Designing a minibinder against inorganic pyrophosphatase

A phenylalanine near the C-terminus of inorganic pyrophosphatase is the only aromatic residue in the site considered here. It sits on a helix rich in charged side chains, beside loops that mix leucines with aspartates.

Target sequence: MNLNKIVAGDDIPNDIYVIIEISSNSSPIKYEVDKKSGMLFVDRFIPTPMFYPCNYGYINHTLSLDGDPLDVLVPSHYPIKSSCVIHCKPIGILNMQDESGDDAKIIAVPKSKICQEYKNINDISDISELLKKQITHFFQNYKTLEKEKWVEIIGWGNCQDAKLEINDAYNRAKKNSIFLNK

Starting binder, 64 residues: GFEEYAEELFRLFFRHLNRHAGRLSRAERREAFDRFFSRLDEFERAYDRDGDFSEFYALAEILR

Folding the sequences together gives this model.
Amino acid sequence: MNLNKIVAGDDIPNDIYVIIEISSNSSPIKYEVDKKSGMLFVDRFIPTPMFYPCNYGYINHTLSLDGDPLDVLVPSHYPIKSSCVIHCKPIGILNMQDESGDDAKIIAVPKSKICQEYKNINDISDISELLKKQITHFFQNYKTLEKEKWVEIIGWGNCQDAKLEINDAYNRAKKNSIFLNK
Amino acid sequence: GFEEYAEELFRLFFRHLNRHAGRLSRAERREAFDRFFSRLDEFERAYDRDGDFSEFYALAEILR
């Protein structure tokens, strides 16, 4: 599989293609796509007995401030298989800090072509408070049994905040690829 | 060619960022990327003009 052919979106930052690494409701195994091979690797087993509350992945051809592609959470009714690509629209952003520094997670839902249920979900205020609490609870606690690992939740941002972060990461990746002839 | 030298400078830059990850704010990291790209652009121009490596060595030293 050639990951380079998976574009970030059709009209960045208004839509994104999310490469799913970890399915919602899955066991606490941190899967990661190896960008060179395209294979799904096990990074580690997380000792905390907590399930991922959302599908978790990244936007290809983006470069976040930590040097990795920008992370995305895709809340949906169904788990999405690892290595699948799903077309989404961003609705918000969760800012946090961990032992490796500042971190951000885009929140995005499937485009309405995939499921009409999401047609009227356009901002973080359109999802339930319980879901937001479940997401923050998971990230605040999922590393607590690992030595020297921690997370502190900074707060939620809206759809425009998410789009600014997506644009920033997309443009940074373009600058990077210009120098590397990619 | 230039791409190989650019790739080495990116490798050094990400190593530098990872060493300082817990001490830099998001604004400071953004500024670091901007400075790095600016310096890399200067090296590209010098390299293209006459194969001048002075900017490469200066930037590599800062990042070590």

All structures and effects below are computed, with each verdict resting on a modelled interface and none on an experiment. The starting binder has no reliable placement on the target. Each mutant is compared with the parent sequence, the best design up to that point. Mutations are always in the binder, and all residues mentioned from L63 upward are the target's.

N18->K/R29->K changes a position in each of binder helices 1 and 2, neither with an assignable contact yet. Predicted affinity rises, and the mutant becomes the parent sequence. The binder now settles into place, with K29 against target L65 and K18 just grazing target D66. Lysine plausibly suits this loop, offering a hydrocarbon stem to leucine and a positive tip to aspartate, though either mutation could be responsible.

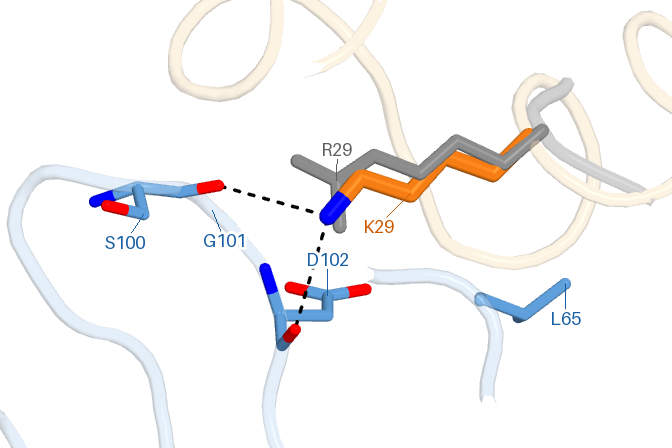
R29->K near target L65, S100, G101 and D102, with the old side chain gray, the new one orange and target residues blue. Each close-up shows one of several predicted models, with close polar atoms joined by dashes; only those that persist from model to model count as bonds in the text.

E7->I/L40->Q replaces a helix 1 glutamate that brushes target L180 and a helix 2 leucine resting on target F179. This mutant is expected to be a much weaker binder and is dropped. It has no dependable placement, perhaps because polar glutamine covers the F179 ring poorly.

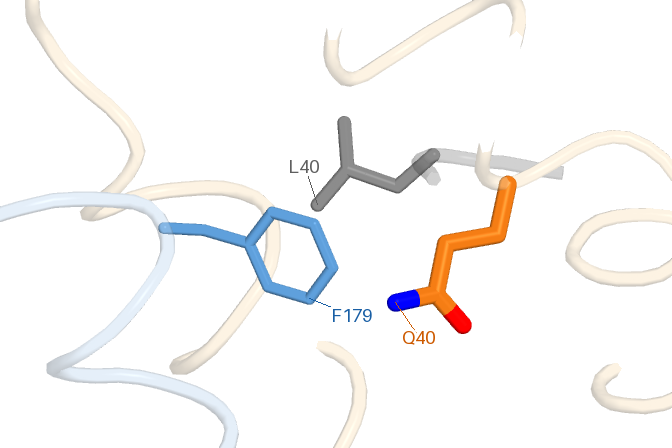
L40->Q beside target F179, with the mutant laid onto the parent's pose.

In A21->V/F37->E, the helix 1 alanine starts out against target S100, and the helix 2 phenylalanine against target R172, K175 and F179. The pair is predicted to destabilize the complex and is not kept. The model can no longer place the binder with confidence. Glutamate might seem a match for the two basic residues, but it gives up a broad nonpolar face, and valine may also crowd S100.

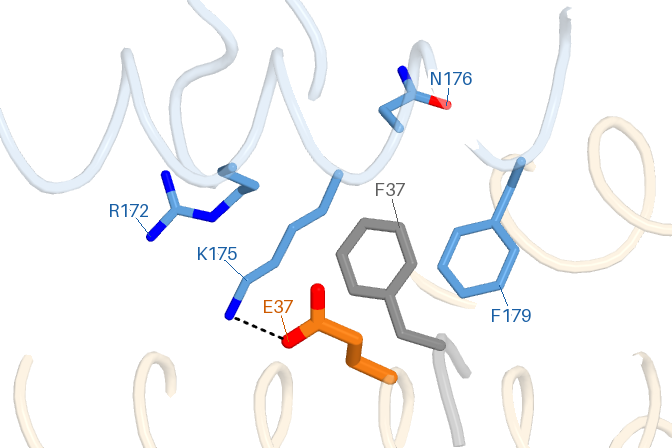
F37->E among target R172, K175, N176 and F179.

R26->N/R30->Y exchanges two helix 2 arginines. R26 touches target L65, makes a backbone hydrogen bond to D102 and forms a salt bridge with E165, while R30 pairs with target D168 close to the like-charged R172. Predicted affinity falls sharply, so the parent sequence stands. No clear binding mode survives, which suggests that the salt bridges help position the helix.

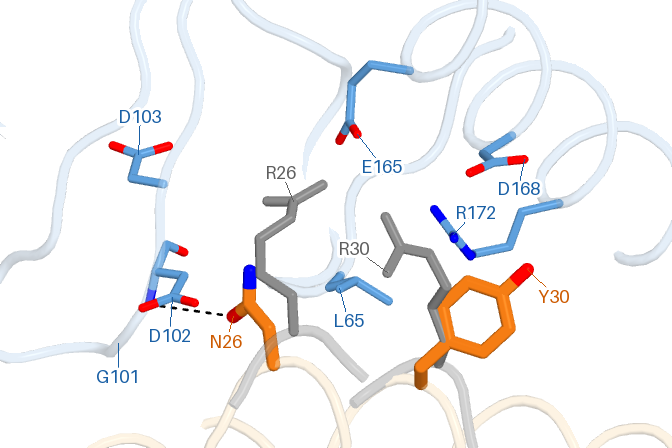
R26->N/R30->Y with target L65, D102, E165, D168 and R172.

E3->W/R30->Y combines the same replacement of the D168 partner with a change early in helix 1, where E3 lies along target L180, N181 and K182 and hydrogen bonds to the K182 backbone. By the model, this mutant is far less likely to bind, and it is discarded. Its placement is again uncertain. The shared R30->Y is a natural suspect, although it has not been tested alone.

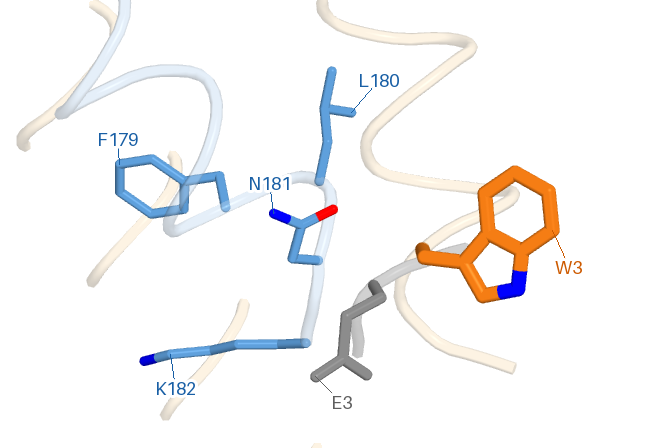
E3->W next to target F179, L180, N181 and K182.

R26->Y/K29->W puts aromatics at two positions that touch target L65, with R26 also reaching D102 and E165. The mutant is predicted to bind far more weakly and is set aside. It finds no settled position. Large rings may fit badly around L65, and two positive charges disappear from an acidic neighbourhood.

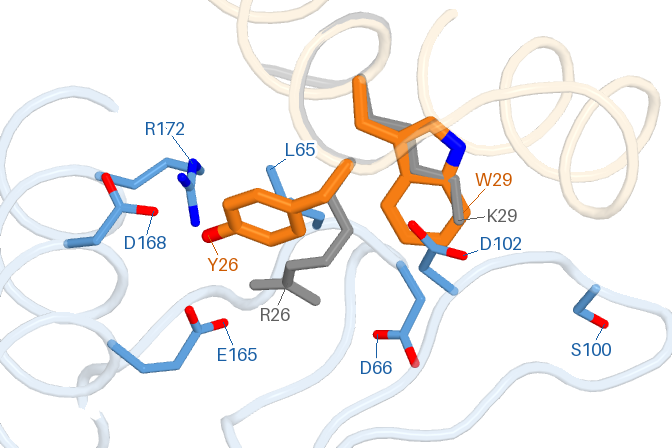
R26->Y/K29->W laid onto the parent's pose, near target L65, D66, D102 and E165.

E3->P/L40->M alters the glutamate bonded to the backbone of target K182 and the leucine on target F179. Together they are predicted to stabilize the complex, and both enter the parent sequence. P3 lacks the hydrogen bond but rests on L180 and K182, and M40 stays on F179. Elsewhere in the binder, F2 gains contact with K182, D48 forms a salt bridge to it, and A6 meets F179 as D41 eases away. Proline is well tolerated in a helix's first turn and methionine is flexible, so the pair may let the target's tail nestle between the helices.

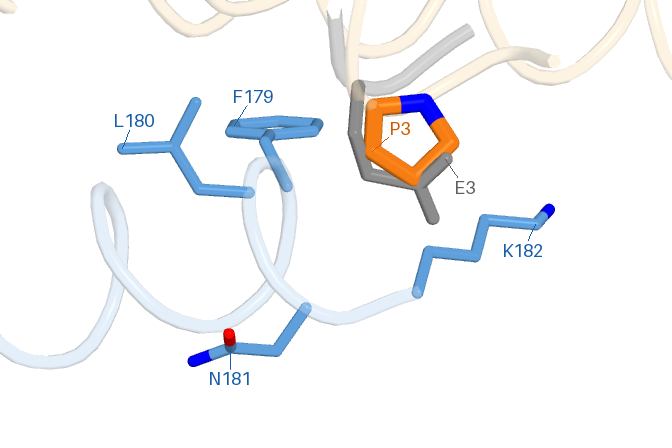
E3->P next to target F179, L180, N181 and K182.

F2->A/D48->Q changes a helix 1 ring lying on target F179 and K182, along with the helix 2 aspartate paired with K182. A steep fall in predicted affinity follows, and neither mutation is retained. The binder has no trustworthy placement, probably because it loses nonpolar and electrostatic holds on the target's tail at once.

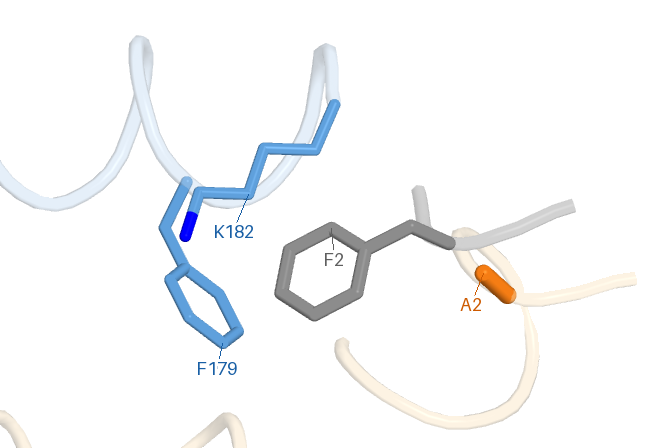
F2->A beside target F179 and K182.

P3->E/K29->R/E44->R restores two starting residues and reverses a charge in helix 2. In the parent sequence, P3 touches target L180 and K182, K29 lies on L65 and pairs with D66, and E44 touches F179 and pairs with K182. The mutant is expected to be a weaker binder and is dropped. E3 now touches L180 and N181, R29 keeps only L65, and R44 hydrogen bonds to the F179 backbone. The likely cost is in salt bridges, since those from binder positions 29, 44 and 48 all vanish.

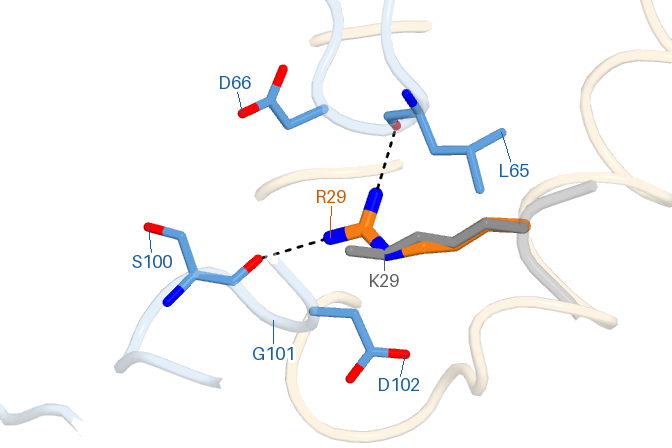
K29->R with target L65, D66, S100, G101 and D102.

P3->Q/F37->Q places glutamine where proline meets target L180 and K182 and where phenylalanine spans target R172, K175 and F179. Predicted affinity falls, leaving the parent sequence in place. Q3 touches L180 and hydrogen bonds to its backbone, while Q37 reaches only F179. Binder F2 and A6 lose their contacts with K182 and F179, respectively. Thinner coverage of the target's helix and tail is a reasonable explanation.

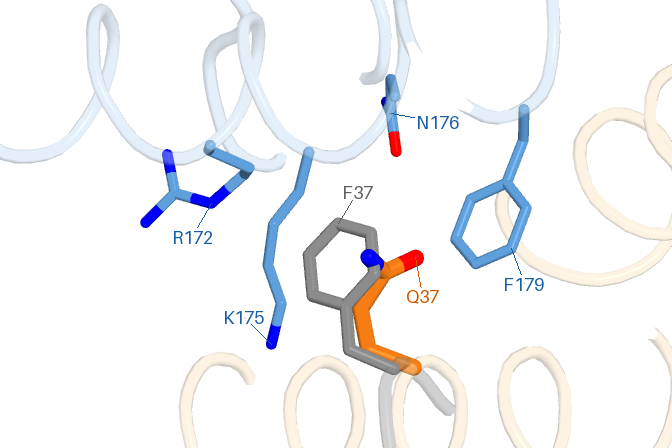
F37->Q among target R172, K175, N176 and F179.

F10->L/F37->L/D41->V changes three residues around target F179. F10 in helix 1 also touches N176 and L180, F37 also touches R172 and K175, and D41 in helix 2 only skims the ring. Predicted affinity is essentially unchanged, and the parent sequence is retained. L10 keeps N176, L37 keeps K175 and F179, and V41 presses against F179. The valine may offset what the smaller leucines give up, and in this combination neither aromatic ring is indispensable.

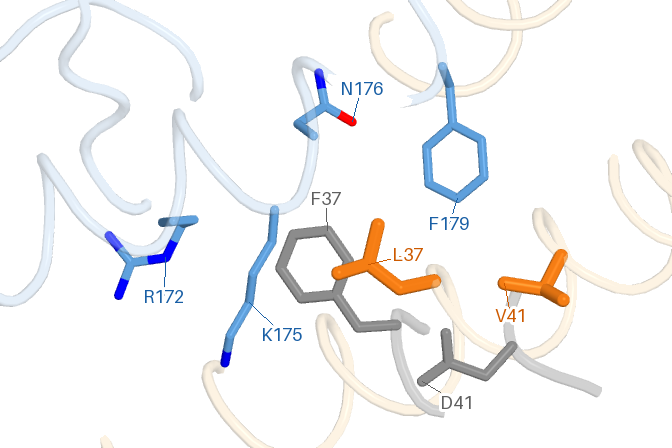
F37->L/D41->V with target R172, K175, N176 and F179.

F14->Y/R35->D adds a hydroxyl to a helix 1 ring lying on target L63 and G67, and reverses a helix 2 charge with no lasting target contact. The mutant is predicted to bind more tightly and becomes the parent sequence. Y14 sits on G67 and D68 and hydrogen bonds to D68. Binder K18 gains a salt bridge to D68 and a hydrogen bond to the D66 backbone, while F10 shifts from F179 and L180 to L63. Better polar pairing with the acidic loop probably helps, though D35, still out of contact, could act indirectly.

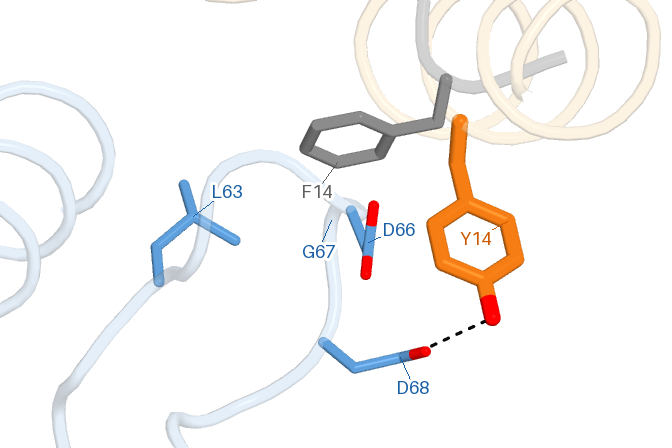
F14->Y beside target L63, D66, G67 and D68.

A21->G/F37->Y trims the alanine on target S100 and extends the ring on target R172, K175, N176 and F179. The combination is predicted to destabilize the complex greatly and is rejected. Y37 keeps those neighbours and adds a hydrogen bond to N176, but G21 scarcely reaches S100 and G101, and binder Y14 lets go of D68. Glycine may be the liability, since it removes packing and tends to loosen helices.

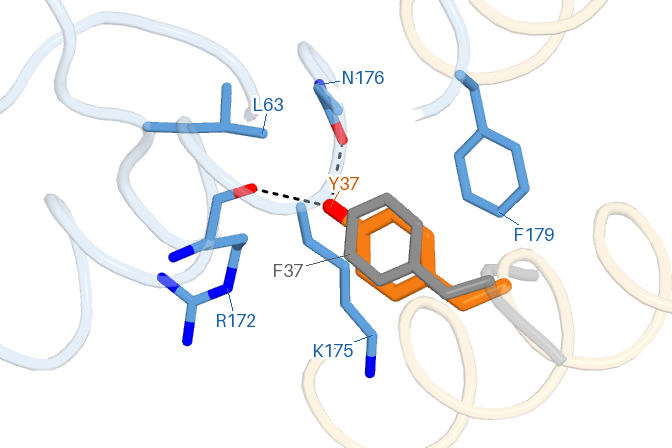
F37->Y among target L63, R172, K175, N176 and F179.

P3->E/K29->R reverts the proline, now on target K182, and the lysine on target L65, this time leaving E44 alone. The model makes this mutant much less likely to bind, so P3 and K29 stay. E3 touches L180 and hydrogen bonds to the K182 backbone, and R29 keeps L65 and bonds to the S100 backbone, while binder Y14 loses D68. These contacts do not readily explain so large a drop.

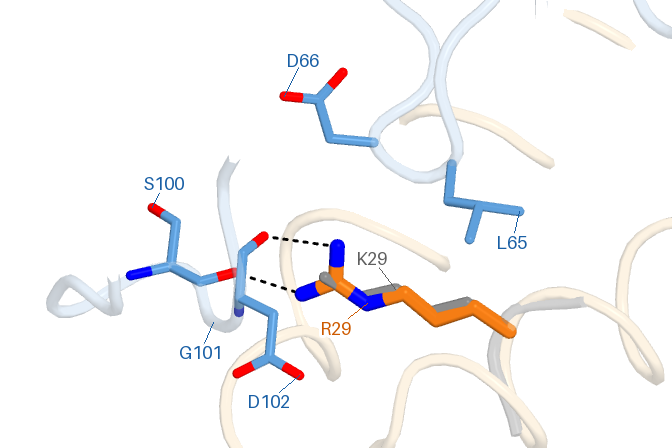
K29->R near target L65, D66, S100, G101 and D102.

F10->M/K18->F replaces the ring on target L63 and N176 and the lysine that engages target D66 and D68. Predicted affinity drops a long way, and the mutant is not carried forward. M10 reaches N176, F179 and L180, but F18 finds no stable partner, and binder Y14 trades D68 for N176. Losing the positive charge at the acidic loop seems the likelier cause.

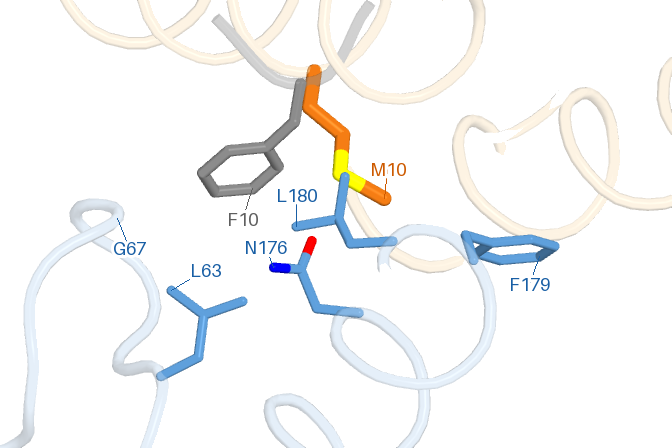
F10->M with target L63, G67, N176, F179 and L180.

H20->N/F33->H/F37->Y changes a helix 1 histidine without a regular target partner, a helix 2 ring on target L63, L65 and R172, and the ring spanning target R172, K175, N176 and F179. This mutant is expected to be a stronger binder, and all three mutations are kept. N20 remains out of contact, H33 holds L65 and R172, and Y37 lies on K175, N176 and F179 with a hydrogen bond to N176. Binder F10 returns to F179 and L180. Y14 loses D68 here too, so that bond is apparently dispensable. Tyrosine and histidine may suit this partly polar surface, but F37->Y also appears in a much poorer mutant, so its companions evidently matter.

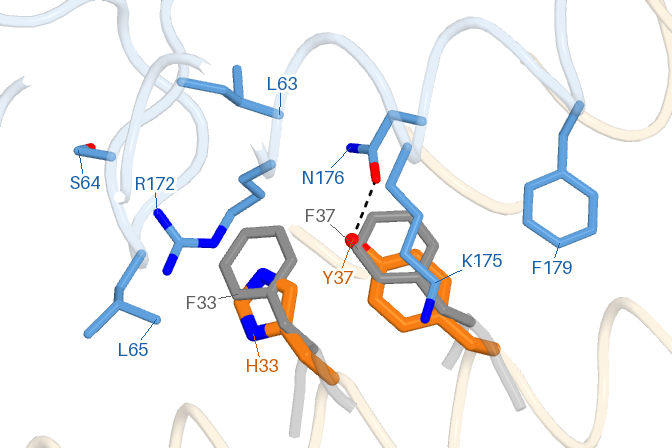
F33->H/F37->Y with target L63, L65, R172, K175, N176 and F179.

That mutant is the best design overall, carrying E3->P/F14->Y/N18->K/H20->N/R29->K/F33->H/R35->D/F37->Y/L40->M. It has a confidently modelled interface and is predicted to bind far more tightly than the start.

Final sequence: GFPEYAEELFRLFYRHLKRNAGRLSRAEKREAHDDFYSRMDEFERAYDRDGDFSEFYALAEILR

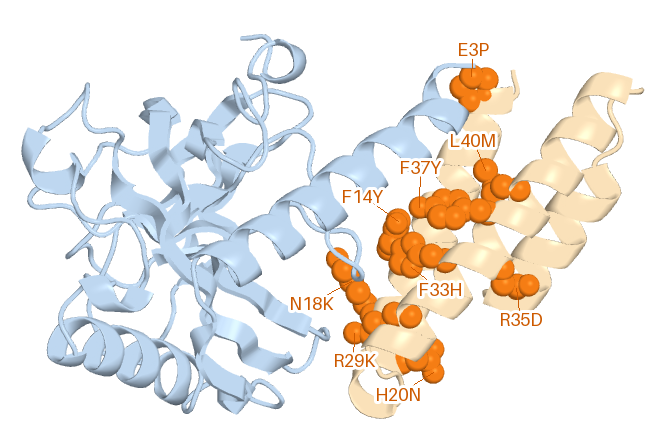
The whole final complex, with the target pale blue, the binder pale orange and side chains that differ from the start as orange spheres.

The predictions favor a binder that surrounds target F179 with largely nonpolar side chains, here F2, A6, F10, Y37 and M40, with P3 against target L180 and K182. Tyrosines at binder positions 14 and 37 combine packing with hydrogen bonds to target N176, H33 spans target L65 and R172, and a small A21 fits against target S100. Around this core they favor complementary charges: lysines at 18 and 29 for target D68 and D66, arginines at 26 and 30 for target E165 and D168, and acidic residues at 44 and 48 near target K182.

Because the mutations come in groups, the cautions about single positions are inferences. The predictions argue against glutamate or glutamine at binder position 37, glutamine at 40, shrinking F2, exchanging A21 for glycine or valine, and restoring E3 together with R29. They also disfavor removing the negative charges near target K182 and putting aromatics in place of the basic residues that face the target's aspartates and glutamate.